Mutating a nanobody against a putative quinol monooxygenase

The target is a putative quinol monooxygenase from Alteromonadaceae.

Target sequence: GRSDAFTRGGFAIMPHATAPLSLMLYVVEKEVSLKKIILSGYIDVPNDQIKLVKSALPKHIELTQQENGCLTFKVTQRTNEPNIFDVYEEFVDKEAFEKHQKRVSNSDWGIASKNALRHYVITEV

Starting nanobody, numbered sequentially along the chain: QVQLQESGGGLVQAGGSLRLSCAASGSISSSAQWTWYRQAPGKQREWVATMQLWMPPQYASSVEGRFTLSRDNAKNTVYLQMNSLKPEDTAVYYCNLLTQRGEYWGQGTQVTVSS

Structure prediction before any mutation:
């Protein structure tokens, strides 16, 4: 089950003594619950691409954290295994996750990491 | 508990095509990551292609445009369609499945591309 109808914050309800039917419908629409998407694992970057991938990472993190529906996004290079980047991502729902993947595929990060070995587990919570 | 069975390898002339299959026995989640690797004699194992839930399939630059991943969830099987094959594609191709319960490898299937 998924819904794009929920809009945070801007639809806070101010109870009135004689609330109209439209206010009641507004309250009902705010309480849709969505399943969260979690991706965890790592990528193994070819040695000759580590510098390029590392240089693209700060912007990748910044852009991802600004996406609607991104709850958590962590990508961390291992200290003693510089080719390995640990990845942990949480998105509010499937639509947010898929939109993220579409943006990434043509991003600087997506291009830089194209040949990285991906070792991911994706779950829906 | 999961066993992978690769098939579809063989000998083919350059420019030809092959379709590899990897069928999983046992219960697997649709969210499992399927990956093809290949290994030529005397070389390190090389990533070829990956399929994950809700992501577009991803390909190594060396095969993109020539190889296509697909899957049949009813049969718990992934396919690697290999077109415009080159002698450089000669290798043993391995199927890999990553799940929450573990990582599983197939036995490999030989692909030989002759000039």
């Amino acid at each position: 089950g998924r819904s794009d109808a929920f809009t945070r914050g801007g639809f806070a309800i101010m109870p009135h003594a004689t609330a109209p039917l439209s206010l009641m419908l507004y309250v009902v629409e705010k309480e849709v619950s969505l399943k969260k998407i979690i991706l965890s694992g790592y990528i193994d970057v070819p040695n000759d691409q580590i510098k390029l991938v590392k240089s693209a990472l700060p912007k990748h993190i910044e852009l991802t954290q600004q996406e609607n529906g991104c709850l958590t996004f962590k990508v961390t290079q291992r200290t003693n295994e510089p080719n390995i980047f640990d990845v942990y991502e949480e998105f509010v729902d499937k639509e947010a996750f898929e939109k993220h993947q579409k943006r990434v595929s043509n991003s600087d990060w997506g291009i830089a990491s194209k040949n990285a070995l991906r070792h991911y587990v994706i779950t829906e919570v | 508990q999961v066993q992978l069975q690769e098939s579809g390898g063989g000998l083919v002339q350059a420019g030809g095509s092959l379709r590899l299959s990897c069928a999983a026995s046992g219960s697997i989640s649709s969210s499992a990551q399927w990956t093809w690797y290949r290994q030529a004699p005397g070389k390190q194992r090389e990533w070829v292609a990956t399929m994950q839930l809700w992501m577009p399939p991803q390909y190594a630059s060396s095969v993109e445009g020539r190889f296509t991943l697909s899957r049949d969830n009813a049969k718990n099987t992934v396919y690697l369609q290999m077109n415009s094959l080159k002698p450089e594609d000669t290798a043993v191709y391995y199927c890999n499945l990553l799940t929450q319960r573990g990582e599983y490898w197939g036995q490999g299937t030989q692909v030989t591309v002759s000039s």

All structures and binding effects here are model predictions, and experiments might show otherwise.

The first mutant has arginine in place of the nanobody's Ser30 and isoleucine in place of Met55. Ser30, in CDR1, has no lasting contact with the target, while Met55, in CDR2, rests against Phe97 and Gln101 of a target helix. The pair is predicted to improve binding and becomes the incumbent, the best design so far. Arg30 finds no steady partner, but Ile55 keeps the helix contacts and adds target Ile122. Better hydrophobic packing is a plausible cause, although the two mutations are not tested separately.

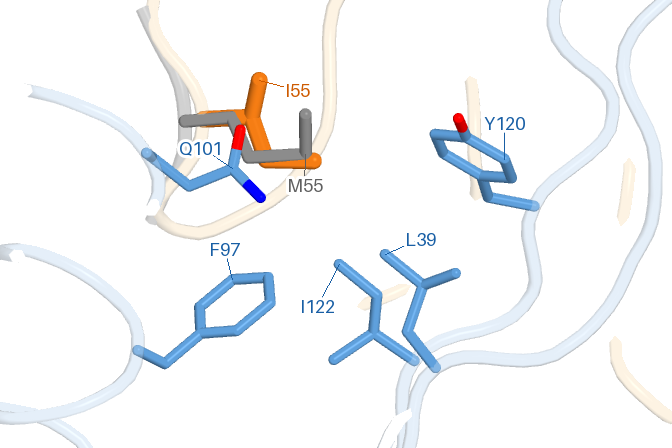
Isoleucine in place of Met55 near target Phe97, Gln101 and Ile122, with the old side chain gray, the new one orange and target residues blue. Throughout, dashed lines are the polar contacts of just the one model drawn; the discussion ignores those that don't recur across predictions.

Next, alanine takes the place of Leu98, a CDR3 residue lying against His119 and Val121 on a target strand. This is predicted to impair binding severely, and no reliable bound structure emerges. A lone methyl group probably cannot cover the surface that leucine does.

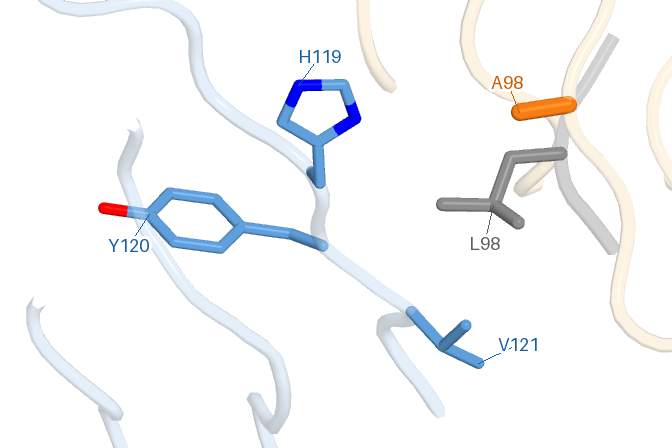
Alanine in place of Leu98, with target His119, Tyr120 and Val121.

Gln58, in CDR2, lies along target Arg118 and hydrogen-bonds to it. Glutamate in its place is predicted to impair binding, even though it keeps the packing and forms a salt bridge with Arg118. Burying a charge costs favorable interactions with water, which the new pairing may not repay.

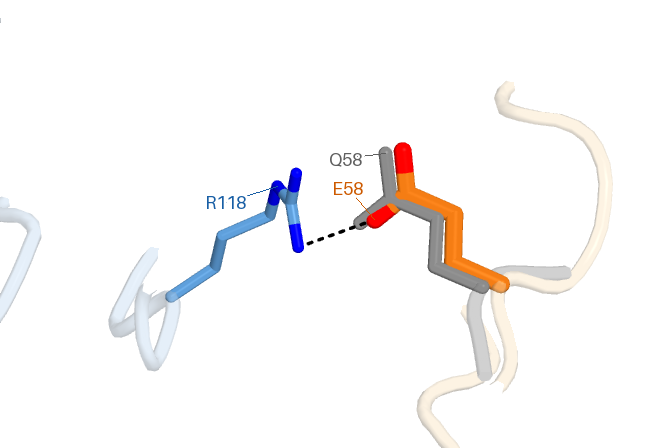
Glutamate in place of Gln58, with target Arg118.

Histidine in place of Leu98 puts a polar ring where leucine meets target His119 and Val121. The predicted impairment is large. His98 only grazes His119, and the nanobody's Gln52 loses its packing against target Tyr120. The flat ring seems a poor substitute for an aliphatic side chain here.

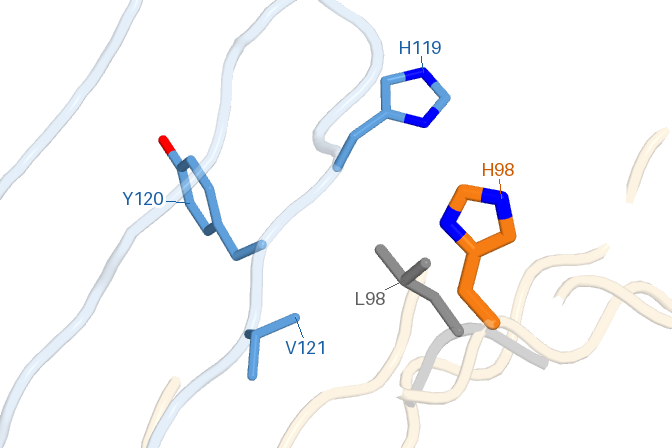
Histidine in place of Leu98, with target His119, Tyr120 and Val121.

Another mutant combines asparagine in place of Ile55, which contacts target Phe97, Gln101 and Ile122, with methionine in place of Leu98, beside target His119 and Val121. Binding is predicted to be greatly impaired, and the placement of the nanobody becomes uncertain. Added polarity at 55, altered shape at 98, or both could be responsible.

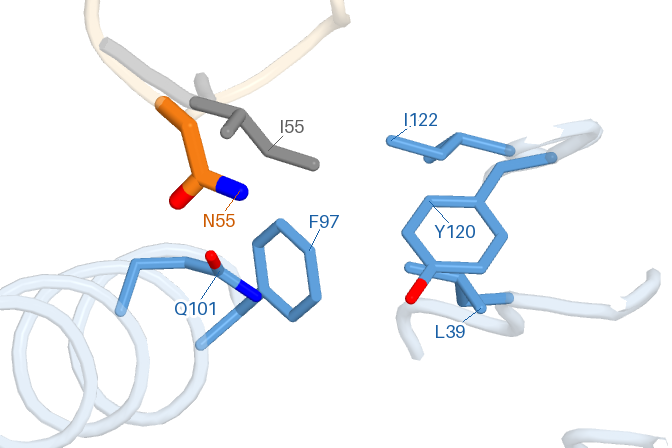
Asparagine in place of Ile55, overlaid on the incumbent's pose, with target Phe97, Gln101 and Ile122.

Valine in place of Leu98 offers target His119 and Val121 a shorter hydrophobic side chain. It is predicted to impair binding sharply, leaving no dependable pose. Together with the alanine and histidine results, this suggests that the site needs leucine's reach as well as its nonpolar character.

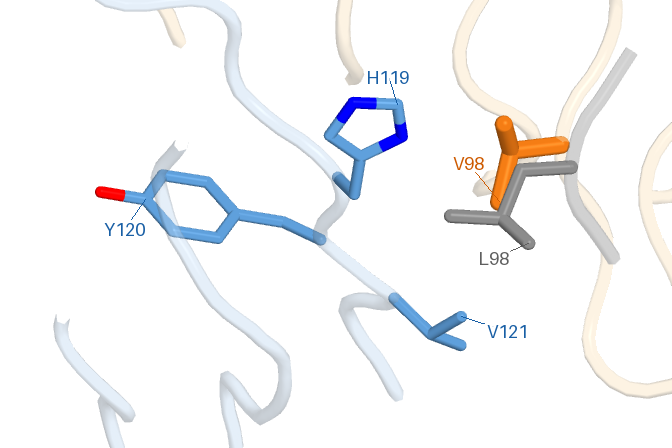
Valine in place of Leu98, with target His119, Tyr120 and Val121.

Valine in place of Ile55 removes a single carbon from the side chain touching target Phe97, Gln101 and Ile122. The change is predicted to impair binding heavily, and the model cannot settle on a complex. Both methionine and isoleucine extend farther than valine, so length may matter.

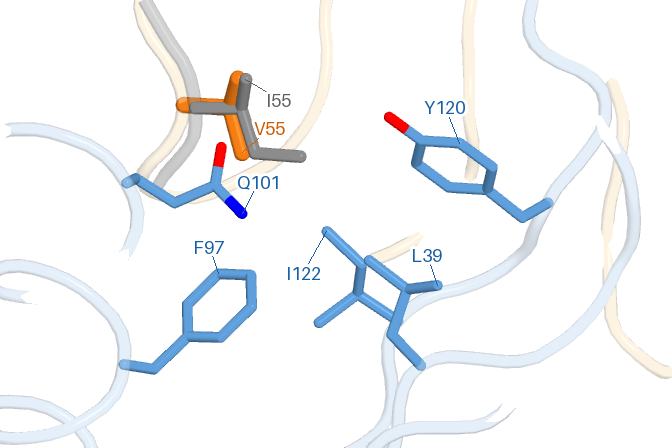
Valine in place of Ile55, with target Phe97, Gln101 and Ile122.

Leu53, in CDR2, only brushes target Phe97 and Ile122, and Thr99, in CDR3, only brushes target Val121. Arginine in place of Leu53 with tyrosine in place of Thr99 is predicted to impair binding greatly. No trustworthy pose remains to explain why, though either larger side chain could disturb its loop.

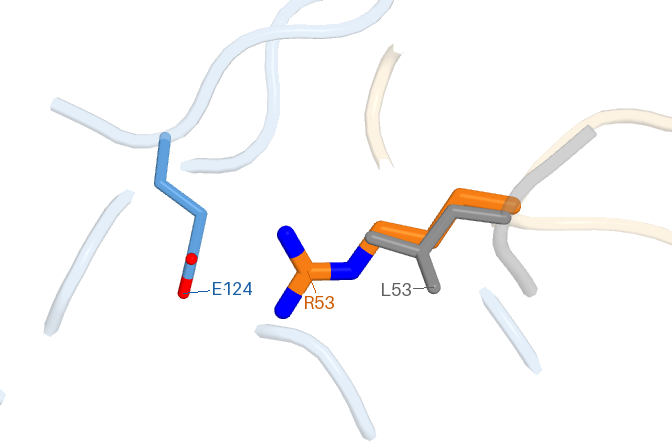
Arginine in place of Leu53, overlaid on the incumbent's pose, with target Glu124.

Trp54, in CDR2, spans the target's helix residues Lys94, Phe97 and Glu98 and strand residues Ile37, Ile122 and Glu124. A mutant has asparagine in its place, and histidine in place of Ile55, which shares Phe97 and Ile122. A large impairment is predicted, with no well-defined complex. Making both residues polar probably strips the loop of its hydrophobic anchor, but their separate effects are unknown.

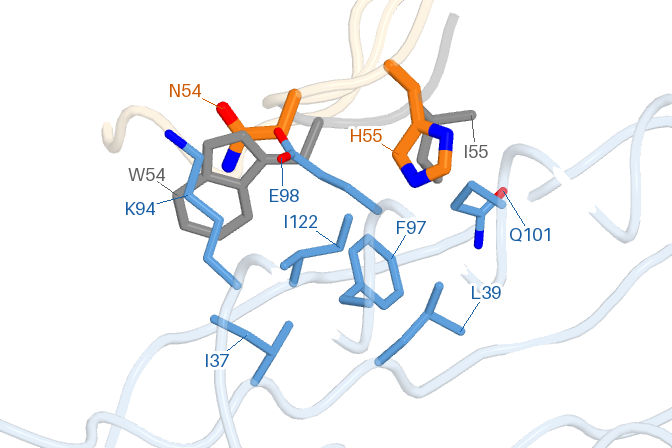
Asparagine in place of Trp54 and histidine in place of Ile55, overlaid on the incumbent's pose, with target Ile37, Phe97, Gln101 and Ile122.

Leucine in place of Ile55 presents the same atoms, differently branched, to target Phe97, Gln101 and Ile122. It is predicted to impair binding drastically, and the pose becomes unreliable. Since valine also fares badly while the flexible methionine is tolerated, the site appears to select for shape as well as length.

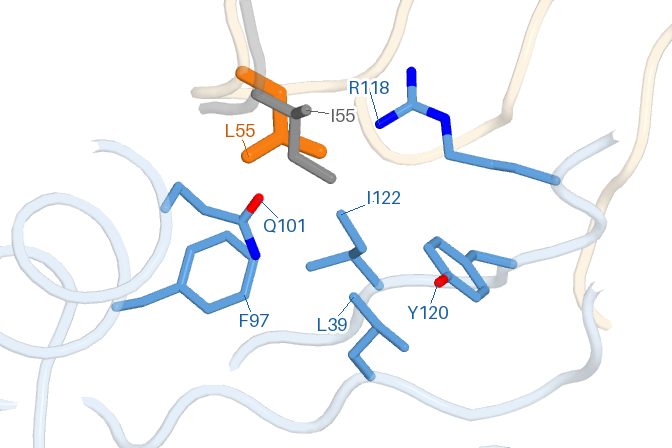
Leucine in place of Ile55, with target Phe97, Gln101 and Ile122.

Phenylalanine in place of Leu53 enlarges a residue that makes only glancing contact with target Phe97 and Ile122. Predicted binding is greatly impaired, and no convincing complex forms. Such slight contacts do not explain the loss; Leu53 may help shape the loop carrying Trp54 and Ile55.

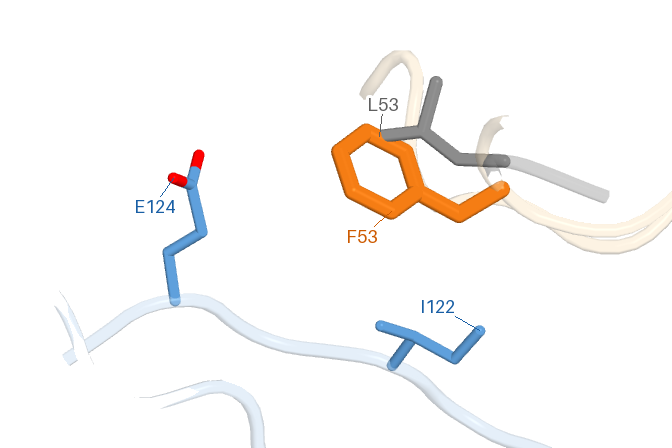
Phenylalanine in place of Leu53, overlaid on the incumbent's pose, with target Ile122 and Glu124.

Leucine now goes in place of both Trp54, which bridges the target's helix and strands, and Gln58, the partner of target Arg118. The combination is predicted to impair binding. Leu54 retains target Ile37, Lys94 and Phe97 but misses Glu98, Ile122 and Glu124, and Leu58 touches Arg118 without a hydrogen bond. The nanobody's Ser31 also loses its bond to the target Ile122 backbone. New contacts, including Gln52 with target Tyr120 and Leu53 with target Ile122, apparently do not compensate.

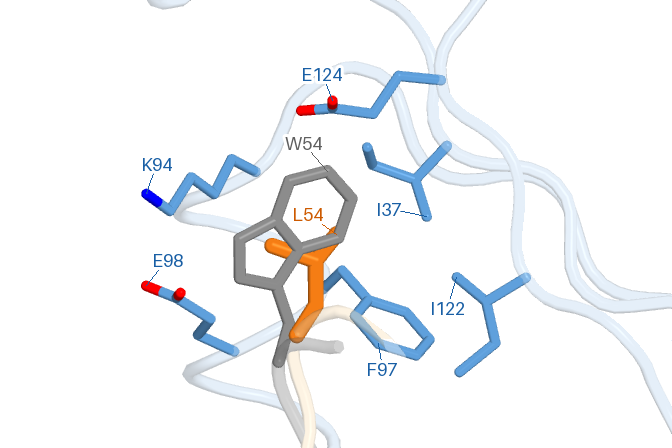
Leucine in place of Trp54, with target Ile37, Lys94, Phe97, Glu98, Ile122 and Glu124.

With tyrosine in place of Gln58, a ring replaces the amide that hydrogen-bonds to target Arg118. This is predicted to impair binding. Tyr58 lies against the arginine but makes no hydrogen bond. Alongside the glutamate result, this suggests that a neutral amide suits the site best.

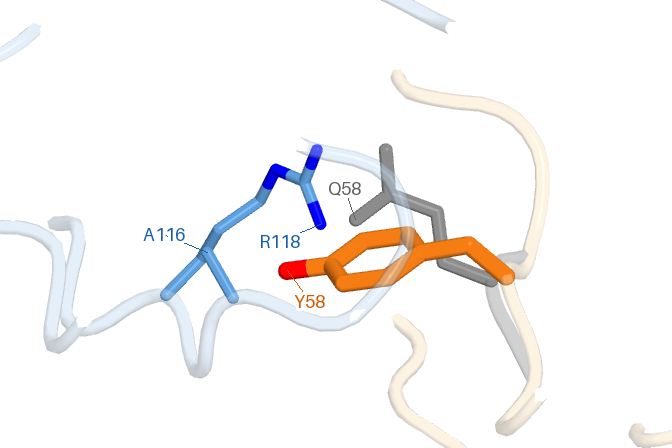
Tyrosine in place of Gln58, with target Ala116 and Arg118.

Leucine in place of Trp54, between the target's helix and strands, is next paired with serine in place of Thr99, at the edge of target Val121. The model predicts impaired binding. Ser99 grazes Val121 as threonine does, whereas Leu54 again misses target Glu98, Ile122 and Glu124. The smaller side chain at 54 is the likelier cause, though it is not isolated here.

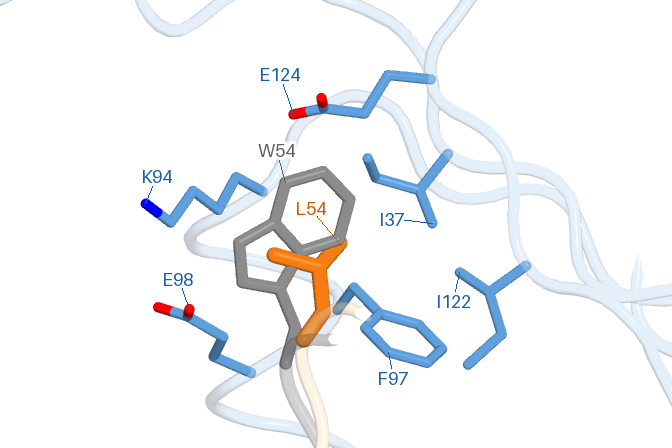
Leucine in place of Trp54, with target Ile37, Lys94, Phe97, Glu98, Ile122 and Glu124.

Pro56, in CDR2, lightly touches target Gln101. Glutamate in its place is predicted to impair binding. Glu56 has no steady target contact, and losing proline's rigid ring may loosen the loop.

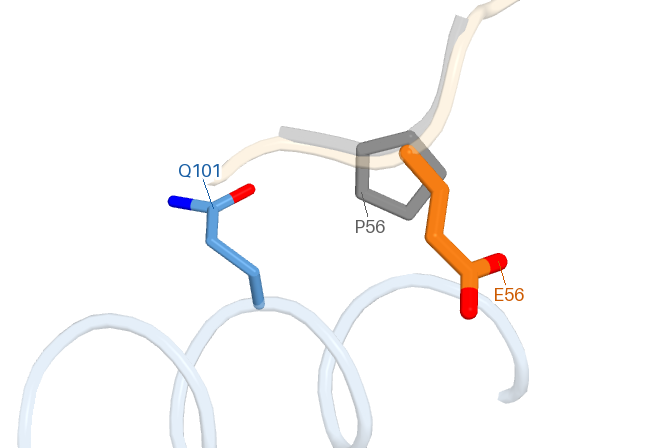
Glutamate in place of Pro56, with target Gln101.

Glycine in place of Thr99 removes a side chain that scarcely reaches target Val121. This is predicted to improve binding greatly, and the mutant becomes the incumbent. The contacts do not explain the gain: Gly99 still only grazes Val121, and the nanobody's Gln33 loses a hydrogen bond to the target Tyr120 backbone. Glycine may let CDR3 adopt a more comfortable backbone conformation.

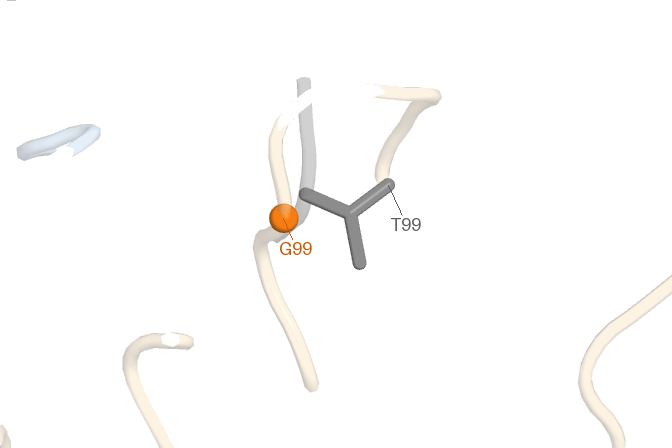
Glycine in place of Thr99, with no target residue near enough to be drawn.

On this background, leucine alone goes in place of Trp54, which still spans the target's helix and strands. It is predicted to impair binding severely. Contacts with target Glu98, Ile122 and Glu124 vanish, and the nanobody's Ser31 and Gln100 lose hold of target Ile122 and Val121, respectively. Its Leu53 and Leu98 gain packing against those residues, yet the broad indole ring seems necessary to fill the site.

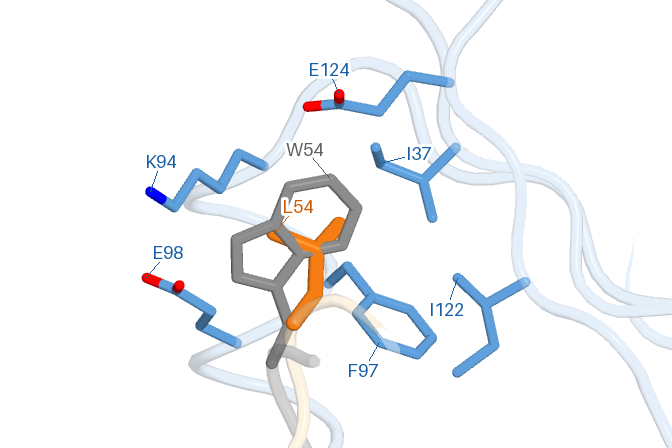
Leucine in place of Trp54, with target Ile37, Lys94, Phe97, Glu98, Ile122 and Glu124.

Ser31, in CDR1, touches target Ile122 and hydrogen-bonds to its backbone. Leucine in its place is predicted to improve binding, making this mutant the incumbent. Leu31 gives up the bond but covers target Ile122 and Thr123. Elsewhere in the nanobody, Arg30 forms a salt bridge with target Glu124, Gln58 bonds to the target Ala116 backbone, and Leu98 rests against target Val121. Broader nonpolar contact and these adjustments probably outweigh the lost bond.

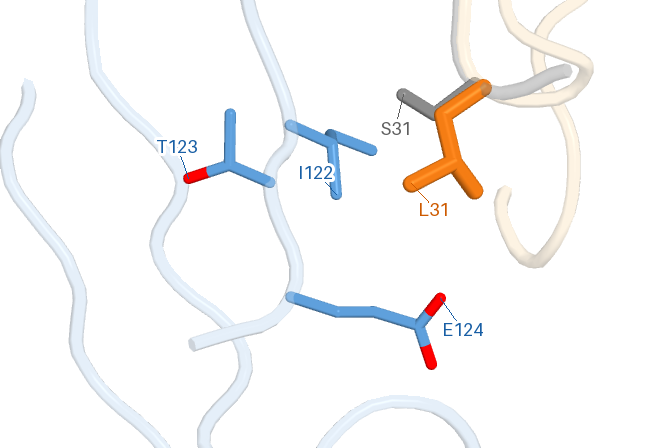
Leucine in place of Ser31, with target Ile122, Thr123 and Glu124.

The best design overall carries Arg30, Leu31, Ile55 and Gly99. It is predicted to bind far better than the starting nanobody, and its interface is modelled with confidence.

Final sequence: QVQLQESGGGLVQAGGSLRLSCAASGSISRLAQWTWYRQAPGKQREWVATMQLWIPPQYASSVEGRFTLSRDNAKNTVYLQMNSLKPEDTAVYYCNLLGQRGEYWGQGTQVTVSS

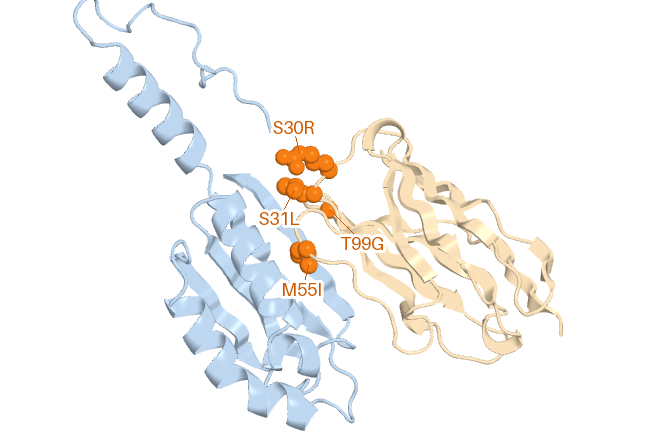
The whole final complex, with the target pale blue, the nanobody pale orange and the side chains that differ from the start as orange spheres.

Against this target, the predictions favor closely fitted hydrophobic side chains along the strand from Leu117 to Glu124 and the neighboring helix. The nanobody needs tryptophan at 54 and does best with isoleucine at 55, both near target Phe97 and Ile122. Leucine suits position 98, over target His119 and Val121, and position 31, over target Ile122 and Thr123. Glutamine is preferred at 58 for hydrogen bonding to target Arg118, and Arg30 can pair with target Glu124. Framework Tyr37 and Trp47 cover target Leu117, though neither is varied.

The predictions also favor Leu53, Pro56 and Gly99, perhaps for the shape they give the loops. They argue against shrinking 54, 55 or 98, adding bulk at 53, placing glutamate at 56 or 58, and assuming that one hydrophobic side chain can stand in for another.